Q: The target is a PDZ domain-containing protein from Schistosoma.

Target sequence: MPRKYYARLCTLQKWENYSGYGFSLQATKGKVGHYISEVDQQSPAFAAGLRDGDYVVEVNGVNIVPNQHQEVVQCILKNPSKVSLLVLDPESKAYFENNSINVSKFMVDIEKVYCPAVNPFTSGQKVNGHNELGHNSI

Starting nanobody, numbered sequentially along the chain: QVQLQESGGGLVQAGGSLRLSCAASGSDVSLAITTWYRQAPGKQREWVATMDVGGDTDYASSVEGRFTLSRDNAKNTVYLQMNSLKPEDTAVYYCNLEDLRGDYWGQGTQVTVSS

Predicted structure:
């Protein structure tokens, strides 16, 4: 049977010709926890399979559910080039909570998705004869 | 859209002090890594100092003990306090801000230290 409820391990890495990871993180108002928002098209986050509304359980194998927003952002940015996020879509989060199922990197049935090392969205396009915008000289 | 505005540069005598400001809009400095770089004419841009998201700071050996990073979250601004300035500190100083969405640069502010 296809699984309806499962965790996803999304591994993002930065691309030389893309600034950042291309997503926002939102705190859950009045509660612990954080979710993904504003996943940019053609970004590392998009290529790693992140979706708006994904609930973040772990950053780089560390449970961050009880952490403050600033602490979570610091964990994500600690490695300058890559991050792995263990996430739940809204339906999976509700299912695991309602059934008191602990979600962690030790779960047997985690779908793993990896962002490609090279930006796949620019393979048929050139920068228009110019250097990248202002940042490559540092 | 994120914008960074550096200010506070100018001409100062050796041994003097300046405070540079990097005011951000469209990104929260308390949720970003902020880095100062500088570039003297004809030289490569060099790292000066970094403040991580948690507020911890690190400095290049050439400026440690003389320069201090701080931030004011209410004003969404990062400061570089530069004391005991030397002629070799003369450069354009650039603020860099990195959040989850991207990596942003200011236009730079000139610092000139005369002997």
């Amino acid at each position: 049977m296809p699984r309806k409820y499962y965790a996803r391990l999304c591994t993002l890495q930065k691309w030389e010709n893309y600034s950042g990871y291309g997503f926002s993180l939102q705190a859950t108002k009045g509660k612990v926890g954080h979710y993904i928002s504003e996943v940019d098209q053609q970004s590392p986050a998009f290529a790693a399979g992140l979706r708006d509304g994904d609930y973040v359980v772990e950053v780089n194998g560390v449970n961050i559910v009880p952490n403050q927003h600033q602490e979570v952002v610091q964990c994500i940015l600690k490695n300058p080039s890559k991050v792995s996020l263990l996430v739940l879509d809204p339906e999976s989060k509700a299912y695991f909570e309602n059934n008191s199922i602990n979600v962690s990197k030790f779960m047997v049935d985690i779908e793993k998705v990896y962002c490609p090392a090279v930006n796949p969205f620019t393979s048929g396009q050139k920068v228009n004869g110019h250097n990248e915008l202002g940042h490559n000289s540092i | 859209q994120v914008q960074l505005q550096e200010s506070g540069g100018g001409l100062v005598q050796a041994g003097g002090s300046l405070r540079l400001s990097c005011a951000a809009s469209g990104s929260d400095v308390s949720l970003a890594i902020t880095t100062w770089y500088r570039q003297a004419p004809g030289k490569q841009r060099e790292w000066v100092a970094t403040m991580d998201v948690g507020g911890d700071t690190d400095y290049a050996s050439s400026v440690e003990g003389r320069f201090t990073l701080s931030r004011d979250n209410a004003k969404n601004t990062v400061y570089l306090q530069m004391n005991s300035l030397k002629p070799e500190d003369t450069a354009v100083y650039y603020c860099n801000l990195e959040d989850l969405r991207g990596d942003y640069w200011g236009q730079g502010t000139q610092v000139t230290v005369s002997s």

All structures and binding effects here are computed, and none has been tested experimentally.

Is the L31V+G54D mutant predicted to bind the target worse?

A: Yes, far worse. In the starting design, our template, CDR1's Leu31 rests against the target's helical His69, Gln70 and Val73, and the backbone of CDR2's Gly54 hydrogen-bonds to target Gln74. The mutant has no reliable placement, so its contacts cannot explain the loss.

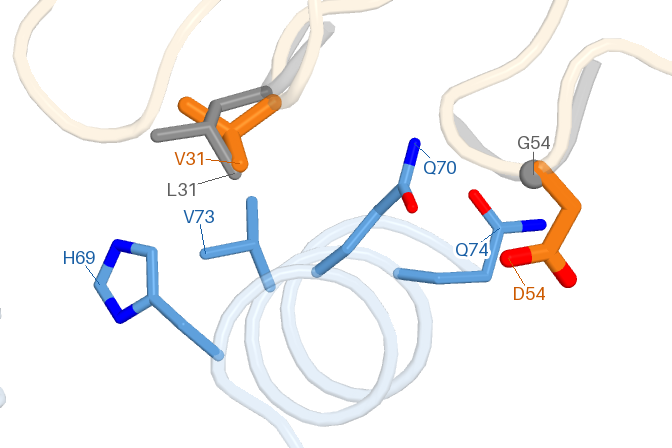
L31V+G54D near target His69, Gln70, Val73 and Gln74, with old side chains gray, new ones orange and target residues blue. The close-ups each come from a single predicted structure, whose polar contacts are dashed; the description keeps to bonds found in a majority of the models.

Q: Tell me if S30I+E98W compromises predicted binding.

A: Yes, it does. Binder position 30 keeps its backbone hydrogen bond to target Gln70. In CDR3, Glu98 forms a salt bridge with target Lys14, whereas tryptophan only leans on Lys14 and Leu77. Losing the charge pair is the likelier cause, though the swaps come together.

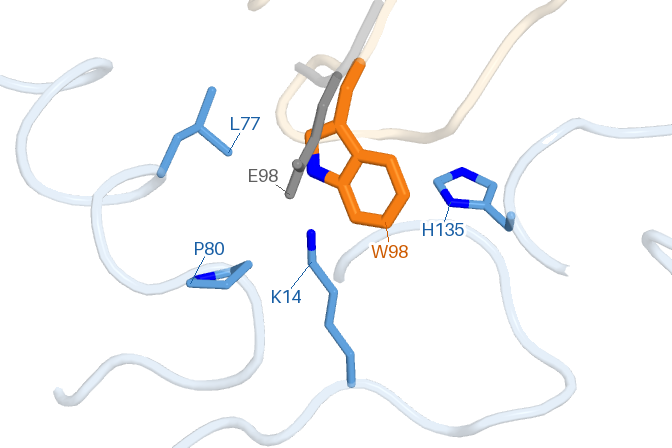
E98W with target Lys14, Leu77, Pro80 and His135.

Q: Evaluate L100Y+R101W: a better, worse or equivalent binder in the models?

A: A far worse predicted binder. The template's CDR3 sets Leu100 against target Phe23, Val73, Ile76 and Leu77, while Arg101 makes salt bridges to target Glu38 and Asp40. The mutant finds no dependable pose. The rings may be too bulky, and the positive charge is gone.

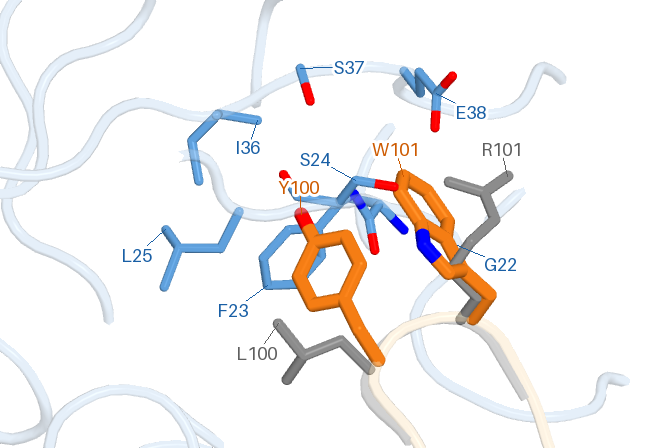
L100Y+R101W laid onto the template's pose, with target Gly22, Phe23, Ser24, Leu25, Glu38 and nearby residues.

Q: Is G102K+D103E expected to be worse at binding than the template?

A: No, better, and it becomes the template. Binder position 102 still only grazes target Ser19 and Gly20, and 103 keeps its backbone hydrogen bond to Ser19. Next door, however, Arg101 gains a backbone-to-backbone bond with target Gly22 and packing against Gly22 and Glu38. Either swap might help seat the loop.

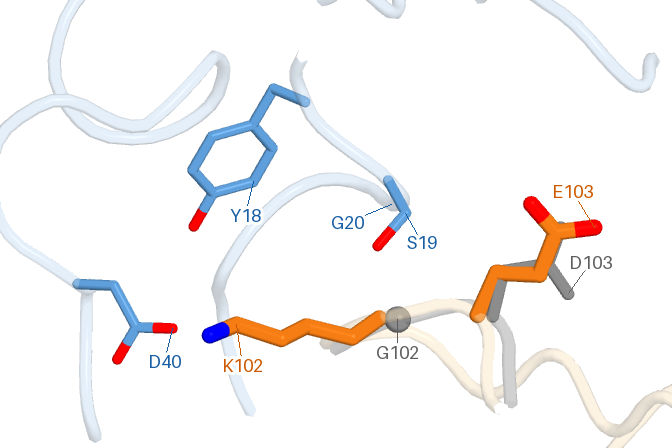
G102K+D103E with target Tyr18, Ser19, Gly20 and Asp40.

Q: Identify the impact of D58N+R101K on predicted binding strength.

A: It increases, and both swaps join the template. Compared with arginine, Lys101 loses the salt bridge to target Glu38 but keeps the one to Asp40. It adds hydrogen bonds to the backbones of target Phe23 and Glu38 and packs against Phe23. The slimmer side chain may fit this loop better. CDR2 position 58 makes no lasting contact either way, but an indirect contribution is possible.

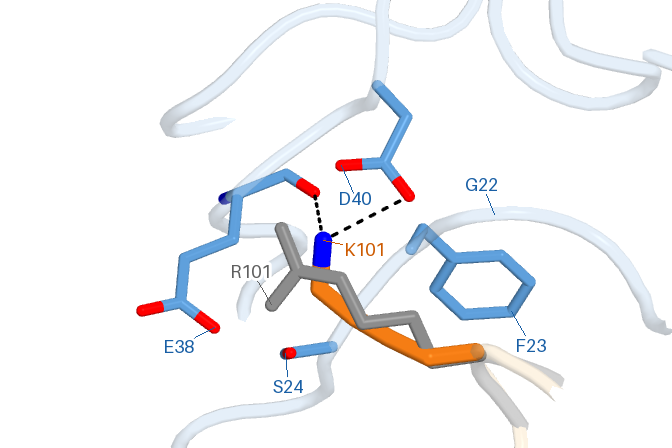
R101K with target Gly22, Phe23, Ser24, Glu38 and Asp40.

Q: Is G54D+E103D a favourable change for modelled binding?

A: No, strongly unfavourable. Binder Asp54 presses on target Gln74, which glycine only brushes here. Asp103 adds a hydrogen bond to target Ser19, and Leu100 reaches target Leu25. These gains do not explain the decline, though bringing acidic groups against the target may cost them favourable contact with water.

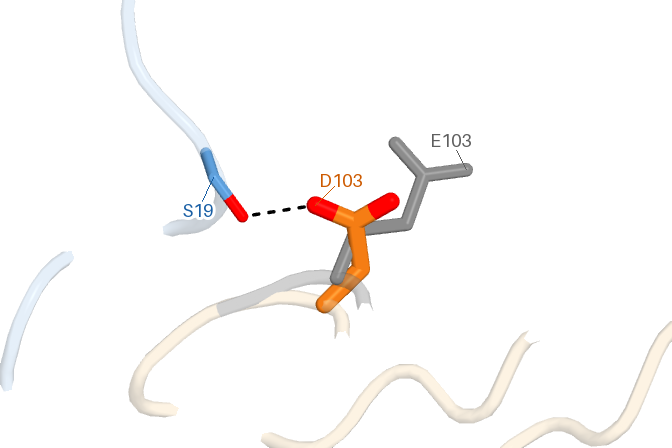
E103D with target Ser19.

Q: Is L100F+K101L expected to bind the target worse?

A: Yes, far worse, with no trustworthy pose. The template's Leu100 and Lys101 bond to the backbone of target Tyr21, Gly22 and Phe23. Phenylalanine may crowd the neighbouring hydrophobic pocket, and leucine cannot pair with target Asp40. Either could unseat CDR3.

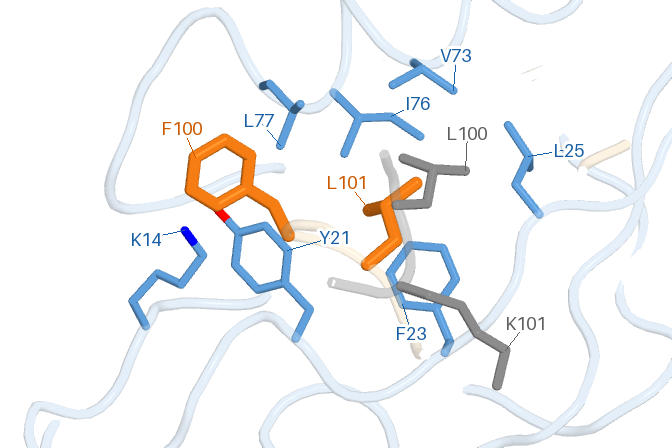
L100F+K101L with target Lys14, Tyr21, Phe23, Leu25, Val73, Ile76 and Leu77.

Q: Tell me if E103I compromises predicted binding.

A: It doesn't; it strengthens it, and Ile103 enters the template. The backbone hydrogen bond to target Ser19 is unchanged, so contacts give no explanation. Removing an unpaired negative charge may help, or the branched side chain may steady an extended CDR3.

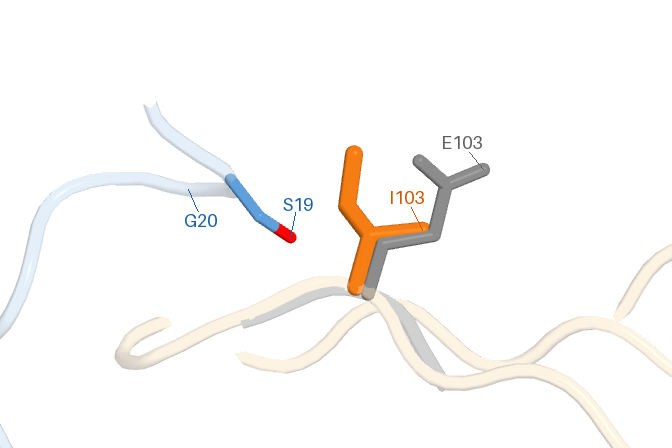
E103I with target Ser19 and Gly20.

Q: Evaluate V53S+I103D: better, worse or equivalent in the predictions?

A: A far worse predicted binder. CDR2's Val53 lies against target Gln70, Val73 and Gln74, with a backbone bond to Gln70, while the small, polar serine hardly reaches the helix. Binder Ser30 and Gly54 lose their bonds to that helix too, suggesting a loosened grip. Asp103 still bonds to target Ser19, but restores a negative charge and may share the blame.

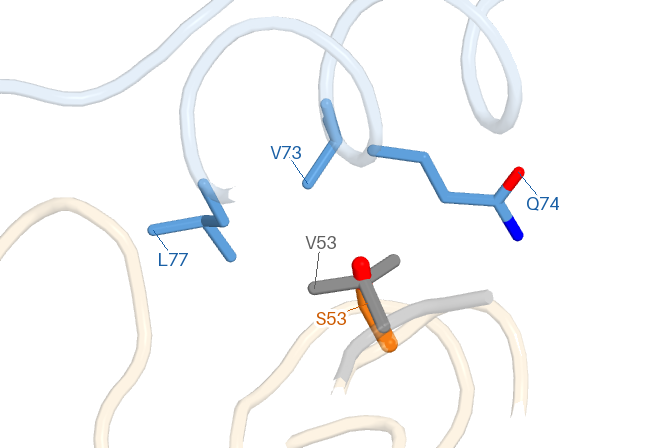
V53S with target Val73, Gln74 and Leu77, the old binder laid onto the new pose.

Q: Is K101Y+I103D modelled as worse at binding than the template?

A: Yes, worse. Binder Tyr101 packs against target Gly22, Phe23 and Asp40, but gives up lysine's salt bridge to Asp40 and its bonds to the Tyr21 and Glu38 backbones. Gly54 also lets go of target Gln74. Asp103 adds a bond to target Ser19, yet the pair leaves CDR3 more negative beside an acidic patch, which probably hurts.

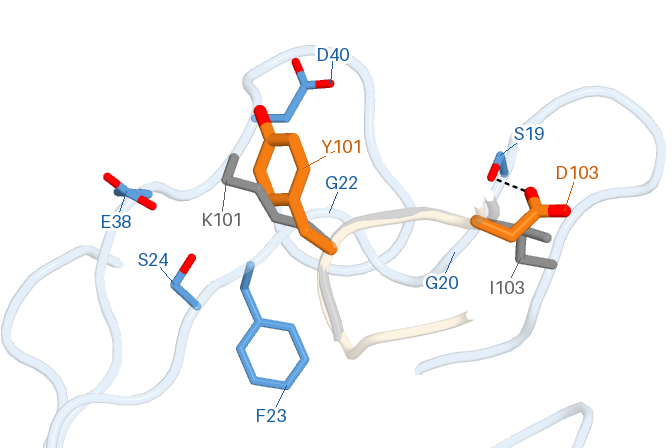
K101Y+I103D with target Ser19, Gly22, Phe23, Glu38, Asp40 and nearby residues.

Q: Identify the impact of K101A+I103D on expected binding strength.

A: It decreases sharply. Binder Ala101 keeps the backbone bonds to target Tyr21, Gly22 and Phe23, but loses lysine's packing and its links to Glu38 and Asp40. Asp103 again adds a bond to target Ser19. Since the tyrosine mutant also carries Asp103 and falls less, side-chain packing at 101 appears to count.

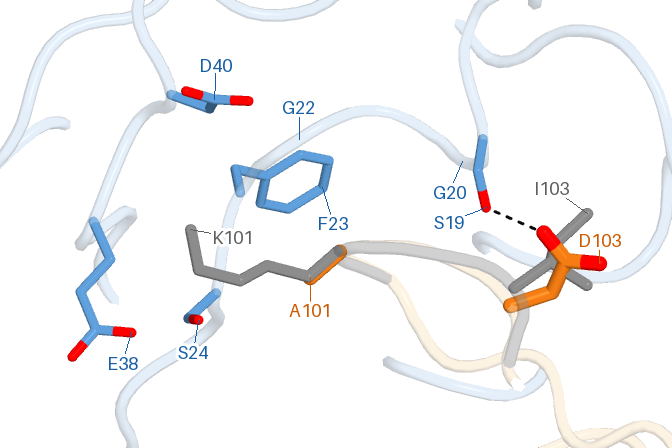
K101A+I103D with target Ser19, Gly22, Phe23, Glu38, Asp40 and nearby residues.

Q: Is E98Y a favourable change for predicted binding?

A: No, highly unfavourable. Tyrosine still touches target Leu77 and packs against Lys14, but the salt bridge to Lys14 becomes a neutral hydrogen bond. Binder Gly54 and Lys101 also lose contacts with target Gln74 and Glu38, respectively. This lone swap, echoing the tryptophan mutant, suggests that position 98 needs its charge and may resist bulk.

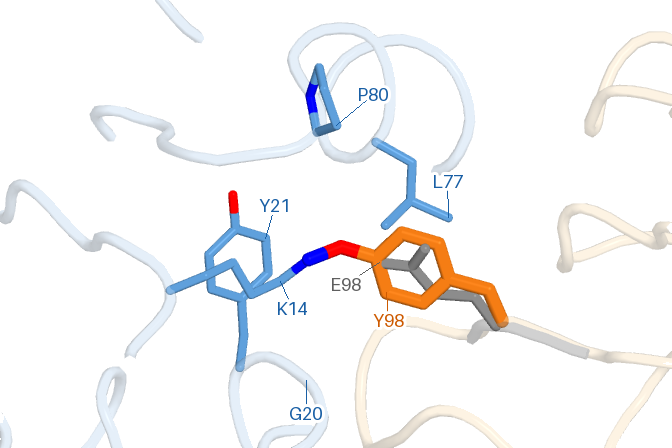
E98Y with target Lys14, Gly20, Tyr21, Leu77 and Pro80.

Q: Is L31S+L100V predicted to bind the target worse?

A: Yes, worse. Binder Ser31 keeps target Val73 but loses His69 and Gln70. The shorter Val100 no longer reaches target Leu25 and drops the backbone bond to Gly22, while Gly54 and Lys101 shed contacts too. Both smaller side chains probably leave space unfilled.

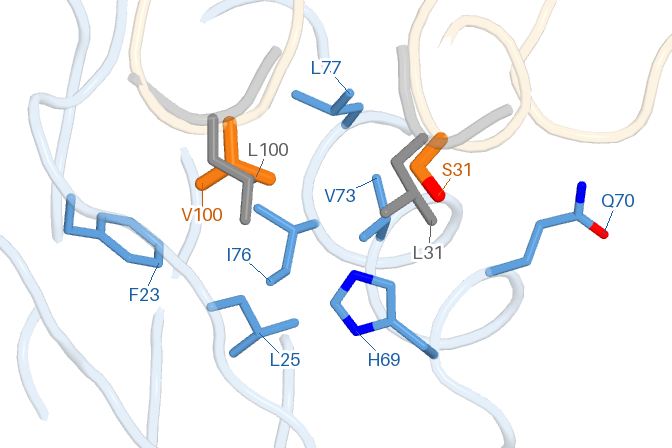
L31S+L100V with target Phe23, Leu25, His69, Gln70, Val73, Ile76 and Leu77.

Q: Tell me if L31D compromises modelled binding.

A: Yes, it is compromised. Aspartate only skims target His69, Gln70 and Val73, where leucine sits snugly. With no other swap involved, this suggests that a short, charged group covers this face of the helix poorly.

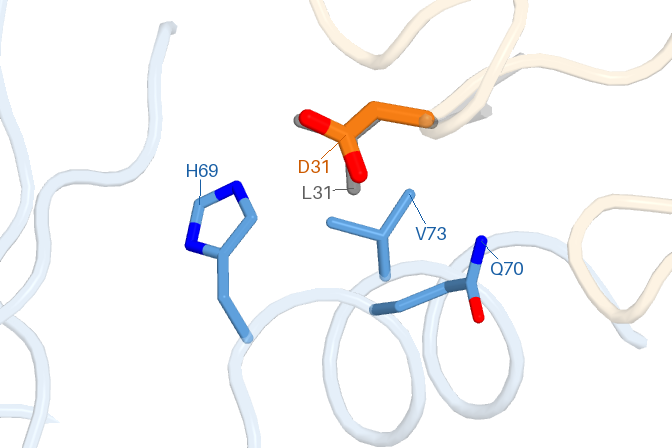
L31D with target His69, Gln70 and Val73.

Q: Evaluate G54Y+L100M: is it expected to be better, worse or equivalent?

A: A worse predicted binder. Met100 reproduces leucine's contacts. Binder Tyr54 trades its backbone bond to target Gln74 for packing on Gln70, Glu71 and Gln74, and binder Asp52 and Val53 bond to Gln74 instead. Lys101 loses its bond to target Tyr21 and its packing on Glu38. The ring may shift the binder, or methionine's flexibility may be costly.

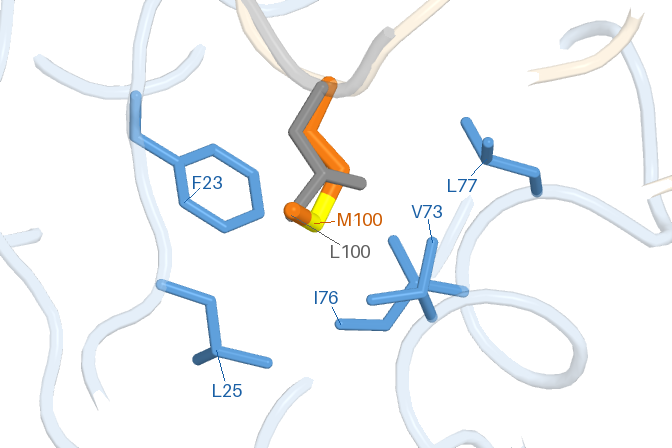
L100M with target Phe23, Leu25, Val73, Ile76 and Leu77.

Q: Is S30R+L100Y predicted to be worse at binding than the template?

A: Yes, far worse, and no convincing pose emerges. The template's Ser30 bonds to target Gln70 through its backbone, and Leu100 occupies the hydrophobic pocket. Every mutant with a ring at 100 lacks a reliable pose, which suggests crowding, although each carries a second swap.

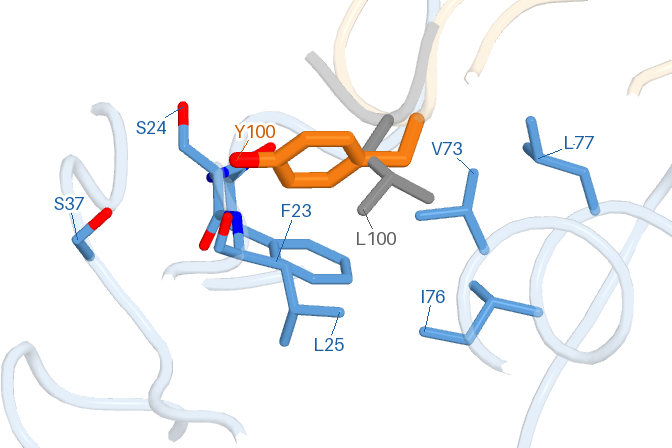
L100Y laid onto the template's pose, with target Phe23, Leu25, Val73, Ile76, Leu77 and nearby residues.

Q: Which design comes out best?

A: The one carrying D58N+R101K+G102K+D103I. It is predicted to bind far better than the start, with a confidently modelled interface.

Its sequence: QVQLQESGGGLVQAGGSLRLSCAASGSDVSLAITTWYRQAPGKQREWVATMDVGGDTNYASSVEGRFTLSRDNAKNTVYLQMNSLKPEDTAVYYCNLEDLKKIYWGQGTQVTVSS

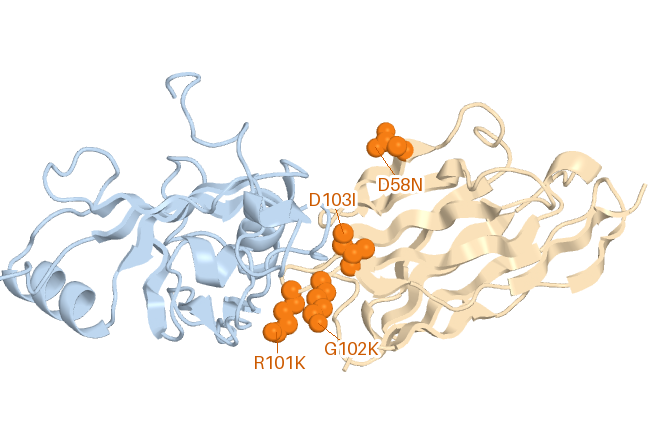
The final complex, with the target pale blue, the binder pale orange and side chains that differ from the start as orange spheres.

Q: What does this target want from a binder?

A: The predictions favour a CDR3 whose backbone pairs with target Tyr21, Gly22 and Phe23. Along it, they favour leucine at 100 for the pocket formed by target Phe23, Leu25, Val73, Ile76 and Leu77, lysine at 101 for target Asp40, and glutamate at 98 for target Lys14. At 103, where the backbone holds target Ser19, isoleucine beats glutamate. Lys102 and Asn58 come with improvements, but neither has a separately established role.

Against the target helix, the models favour hydrophobic side chains at binder positions 31 and 53. Binder Ile33 covers target Leu77, and Ser30 and Gly54 supply backbone bonds.

They disfavour rings at 98 and aspartate at 31. On the weaker evidence of paired swaps, also avoid rings or valine at 100, uncharged residues at 101, serine at 53, aspartate or tyrosine at 54, and aspartate at 103.